# Editing a nanobody against bacterial dimethylargininase

The target was a bacterial dimethylargininase: MTIAITRKPAESIAKCELTFIDRVAIDYAKAQEQHQAYCEALEACGVKVVRLAAEDDLPDSVFVEDTAIILDEVAIITPMGIASRRPEPARIEPDIKRFRPTLHIELPATIEGGDVMRLGKAIFVSLSTRTNAAGIEALRTLTAPYGYTVTAVTLQDCLHLKSACTALDDQTILLNRAWVDNSLFDGYTLVDVAADEAGAGNVVQANGSILMNSQYPHTAEIIEQEGYRVCTVDTSEFTKAEAAMTCMSLIIEDEKFD

The starting binder was a 125-residue nanobody (VHH): QVQLQESGGGLVQPGGSLRLSCAASGLTYSTKYMGWFRQAPGKEREFVAMIRLVNGRADYADSVKGRFTISRDNGKNTVYLQMDSLKPEDTAVYYCAAAKYTSGRGRFEEYVTSWGQGTQVTVSS

Residues are numbered sequentially along each chain, without an antibody numbering scheme. All structures here were modelled, and every gain, loss or tie was computed rather than measured.

The site consisted mostly of target loops. It included the acidic residues D72, D169, D170, E226 and E253, along with G120, K121, Q171, G187, Y188, N207, G208 and Y228. In the starting model, the binder's CDR1 lay by E253, CDR2 by D169 and E226, and CDR3 ran from D72 to Q171 and Y188. Each mutant was made from, and compared with, the best design so far, called the incumbent.

## 1. S103I

S103I in CDR3 reduced predicted binding sharply. The binder's serine had rested against target Y188, but with isoleucine the model found no reliable way to dock the nanobody. A larger, nonpolar side chain may have fitted poorly, though there was no trustworthy interface to inspect. The starting design remained the incumbent.

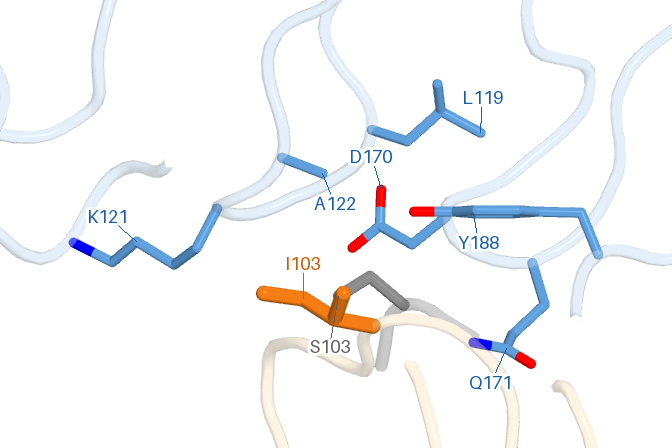
S103I near target D170, Q171 and Y188, with the old side chain in gray, the new one in orange and target residues in blue. In every panel, a dashed line is a polar contact in that particular model; some don't hold up in repeat predictions, and the text doesn't count them.

## 2. V112A

With V112A, predicted binding was essentially unchanged. Neither valine nor alanine at this CDR3 position made lasting contact with the target, which probably explains why trimming it mattered little. V112 stayed.

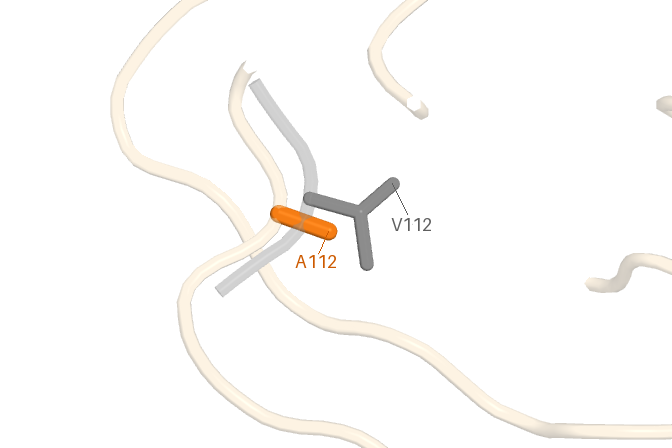
V112A, with no target residue near enough to be drawn.

## 3. S103Y

S103Y brought a large reduction in predicted binding. An aromatic ring might seem a natural partner for target Y188, but the serine's contact was replaced by an uncertain binding arrangement. Together with the isoleucine result, this suggested limited room at binder position 103. The edit was dropped.

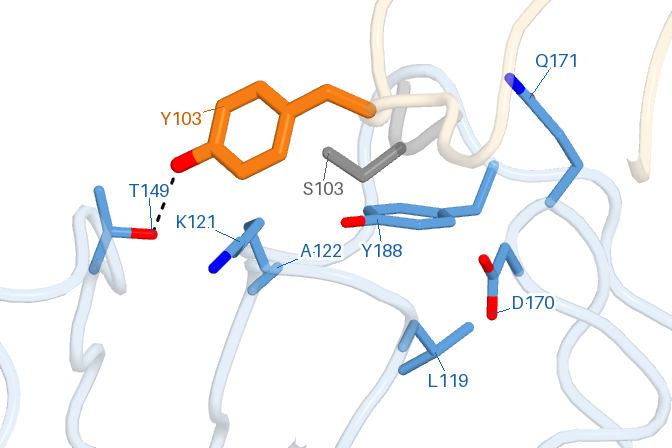
S103Y near target K121, D170, Q171 and Y188.

## 4. Y111W

Y111W left predicted binding about level. Both rings lay against target K121, whose long aliphatic stem suits an aromatic face. The larger ring found no additional partner, and the binder kept its tyrosine.

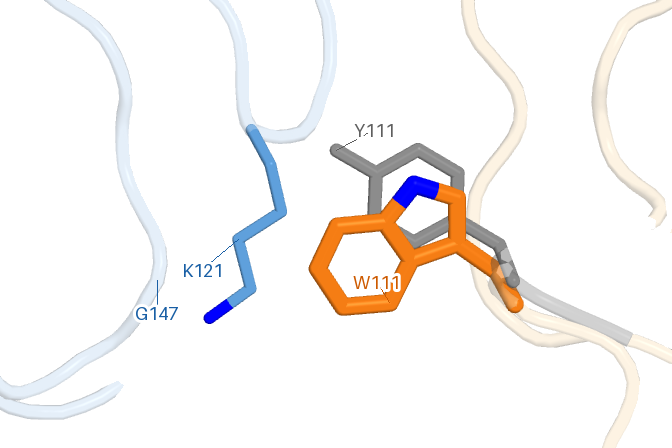
Y111W beside target K121 and G147.

## 5. G104A/R105K

Predicted binding improved with G104A/R105K in CDR3. The binder's G104 had made a backbone hydrogen bond to target Q171, whereas A104 nestled against G187 and Y188. R105 had only grazed Q171 and G187, while K105 sat against G187 and formed a backbone-to-backbone hydrogen bond with it. Binder R52 also gained a hydrogen bond to Q171.

The pair may have seated CDR3 more snugly on this target loop, but neither edit was tested alone. Both entered the new incumbent.

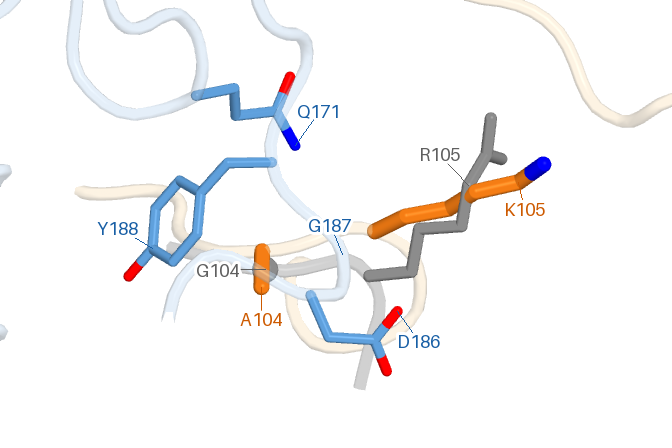
G104A/R105K with target Q171, D186, G187 and Y188.

## 6. Y29N/Y33N

Y29N/Y33N in CDR1 reduced predicted binding. Binder Y29 had touched target D254 and E255 and hydrogen-bonded to the backbone of E255 and K256; N29 bonded to T2 and N207 instead. Y33 had both leaned on and hydrogen-bonded to target D170, which the shorter N33 hardly reached. CDR2 contacts also shifted, with binder R57 losing a salt bridge to D169.

Lost aromatic surface and reach could explain the decline, although the blame could not be divided. Both tyrosines stayed.

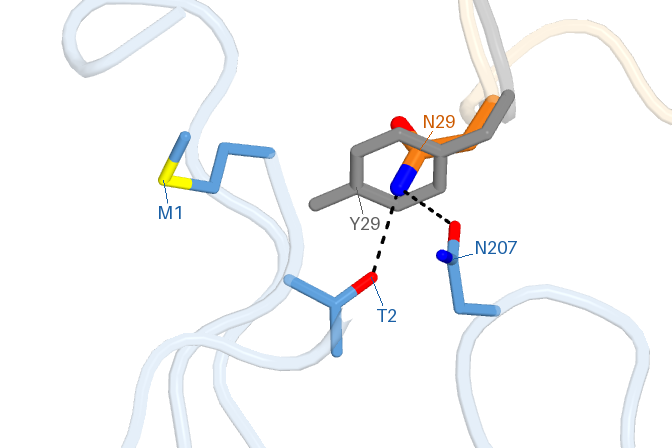
Y29N near target M1, T2 and N207, with the old binder overlaid on the new pose.

## 7. R52N/Y101K

For R52N/Y101K, predicted binding was greatly reduced. In CDR2, N52 hydrogen-bonded to target D169 but lacked the arginine's salt bridge there and its bond to Q171. In CDR3, Y101 had hydrogen-bonded to target D72 while lying across D72, G120 and K121. K101 formed salt bridges with D72 and E253, but lost the K121 contact and brought its positive charge close to target R118.

The lost charge at 52, the lost ring at 101 or the repulsion could each have contributed. Neither edit was kept.

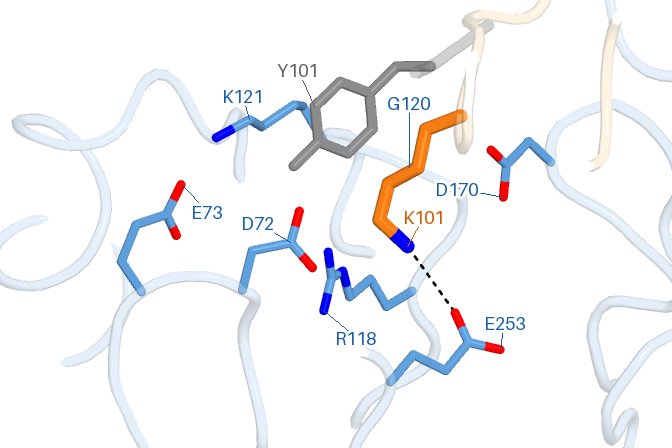
Y101K among target D72, R118, G120, K121 and E253.

## 8. R52K

R52K improved predicted binding. Lysine preserved the salt bridge to target D169, lay against Q171, and hydrogen-bonded to T172 where arginine had bonded to Q171. Elsewhere, binder Y33 gained a bond to the D170 backbone and V54 reached Y228, although R57 lost several polar contacts.

The slimmer side chain plausibly supplied the same charge while letting its neighbours settle better. This mutant became the incumbent.

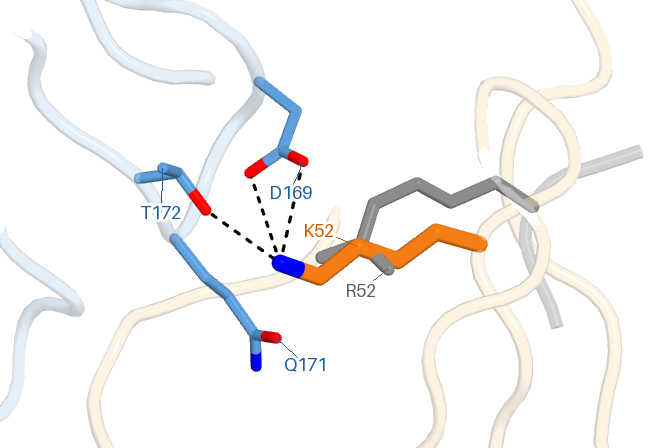
R52K with target D169, Q171 and T172.

## 9. T102N

Predicted binding was reduced by T102N in CDR3. Like threonine, asparagine touched target Q171 and hydrogen-bonded through its backbone to D170, and it added a backbone bond to Q171. However, binder Y33 lost its bond to the D170 backbone and K100 its salt bridge to E253, while new bonds appeared elsewhere. These mixed changes did not clearly explain the result. T102 was retained.

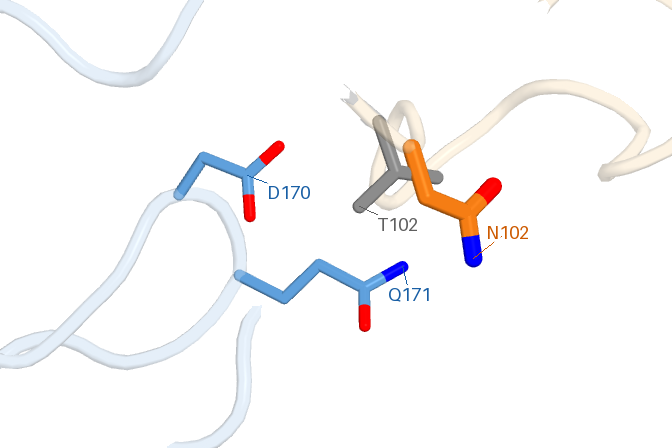
T102N beside target D170 and Q171.

## 10. S103T

S103T gave improved predicted binding. In the incumbent, binder S103 made a backbone hydrogen bond to target Q171. Threonine kept it, and neighbouring A104 gained its own backbone bond to Q171, though K52 no longer lay against that residue.

Threonine adds only a methyl group and retains the hydroxyl, so it may have steadied the loop without the drawbacks of nonpolar isoleucine or bulky tyrosine. It joined the incumbent.

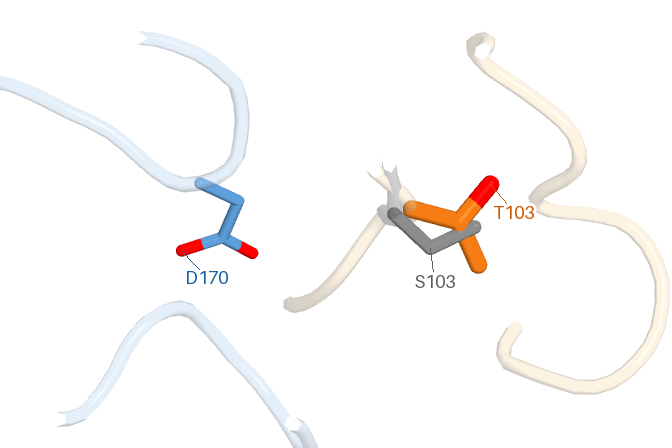
S103T near target D170.

## 11. K32N

K32N in CDR1 reduced predicted binding by a wide margin. The binder's lysine had formed a salt bridge with target E253, while the shorter, neutral asparagine had no stable partner. New contacts from binder Y29 and K52 did not compensate. This pointed to the charge pair as an important anchor, and K32 stayed.

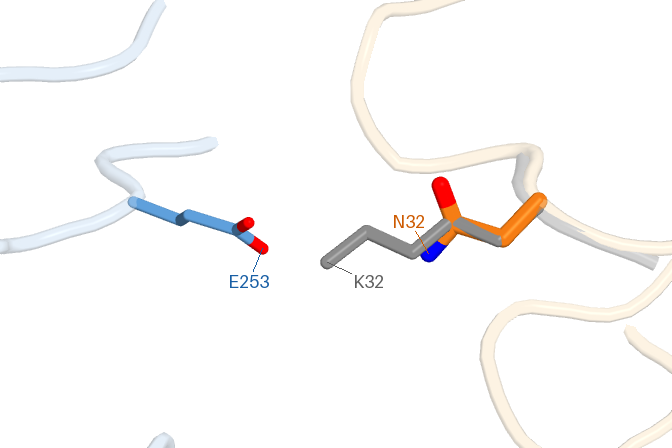
K32N with target E253.

## 12. T103K

With T103K, predicted binding was severely reduced. The backbone bond from position 103 to target Q171 survived, but binder D59 and A104 both lost their hydrogen bonds to Q171. The long, charged side chain may have unsettled this network, consistent with a preference for a small hydroxyl-bearing residue. Threonine was kept.

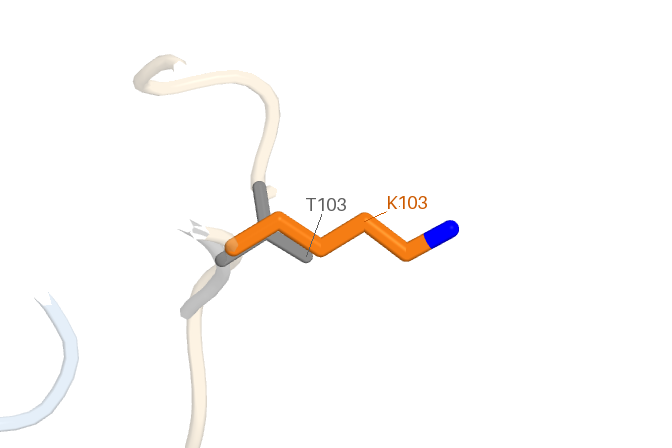
T103K, with no target residue within drawing distance.

## 13. Y29D

Y29D caused a steep reduction in predicted binding. In this incumbent, binder Y29 rested on target N207, whereas aspartate only brushed M1, T2 and N207. Losing the ring probably cost contact surface, as it may have with asparagine, and a negative charge was unlikely to suit this acidic site. The incumbent stood.

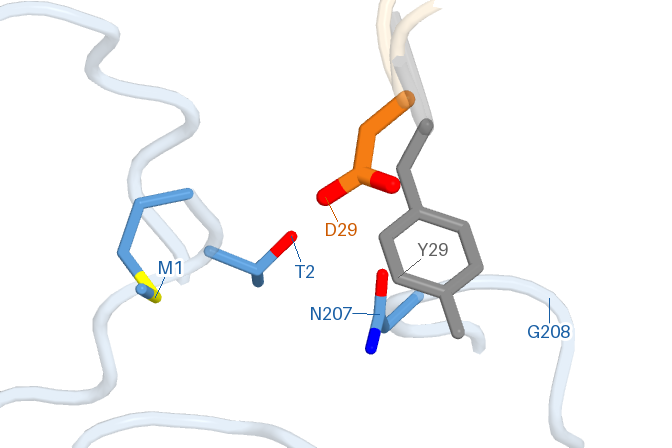
Y29D near target M1, T2, N207 and G208.

## 14. V54M/T102N

Predicted binding was heavily reduced for V54M/T102N. In CDR2, methionine kept the valine's contacts with target G208 and Y228 and extended to Q205 and I210. N102 made the same contacts with D170 and Q171 as threonine. Meanwhile, hydrogen bonds from binder Y33 to the D170 backbone, K52 to T172 and D59 to Q171 disappeared, though Y33 and Y101 found others.

T102N had already been unfavourable on an earlier incumbent. Methionine may have added to the penalty, but it was never tested alone. Both edits were discarded.

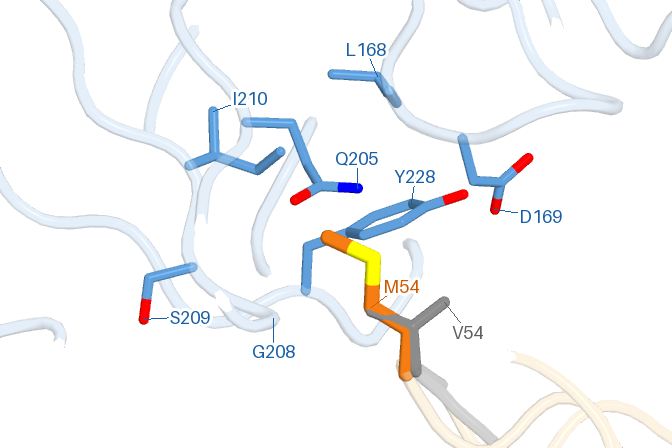
V54M among target Q205, G208, I210 and Y228.

## 15. K100R

K100R in CDR3 left predicted binding practically unchanged. Arginine kept the lysine's salt bridge with target D72 and added bridges to E253 and E255, but it also approached the target's own R100. Repulsion may have offset the extra attraction. The binder retained K100.

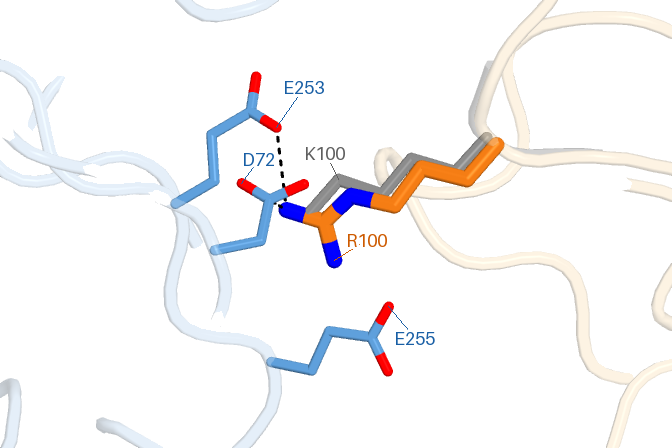
K100R with target D72, E253 and E255.

## The final design

The best design carried R52K/S103T/G104A/R105K: QVQLQESGGGLVQPGGSLRLSCAASGLTYSTKYMGWFRQAPGKEREFVAMIKLVNGRADYADSVKGRFTISRDNGKNTVYLQMDSLKPEDTAVYYCAAAKYTTAKGRFEEYVTSWGQGTQVTVSS

Its predicted binding was greatly improved over the start, and its interface was modelled with confidence.

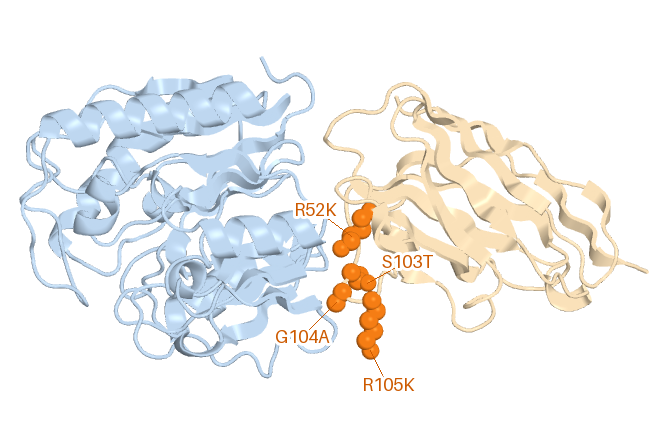
The final complex, with the target in pale blue, the binder in pale orange and side chains that differ from the start as orange spheres.

## What this target wants from a binder

The predictions favoured positive binder residues facing the target's carboxylates: K32 at E253, K52 at D169, and lysine or arginine at 100 by D72. Binder R57 also paired with E226, but was never edited. Aromatic residues supplied broad contacts, with Y29 on target N207, Y33 on D170, Y101 across D72, G120 and K121, and tyrosine or tryptophan at 111 on K121. The evidence for Y33 and Y101 came only from double mutants.

Around target D170, Q171, G187 and Y188, the models preferred a compact CDR3 stretch that bonded through its backbone: threonines at 102 and 103, followed by the A104/K105 pair.

The predictions argued against isoleucine, tyrosine or lysine at binder position 103, asparagine at 32 or 102, and aspartate at 29. Added positive charge called for caution near target R100 and R118. The favoured edits were all conservative, and extra contacts at an edited residue did not by themselves mean better predicted binding.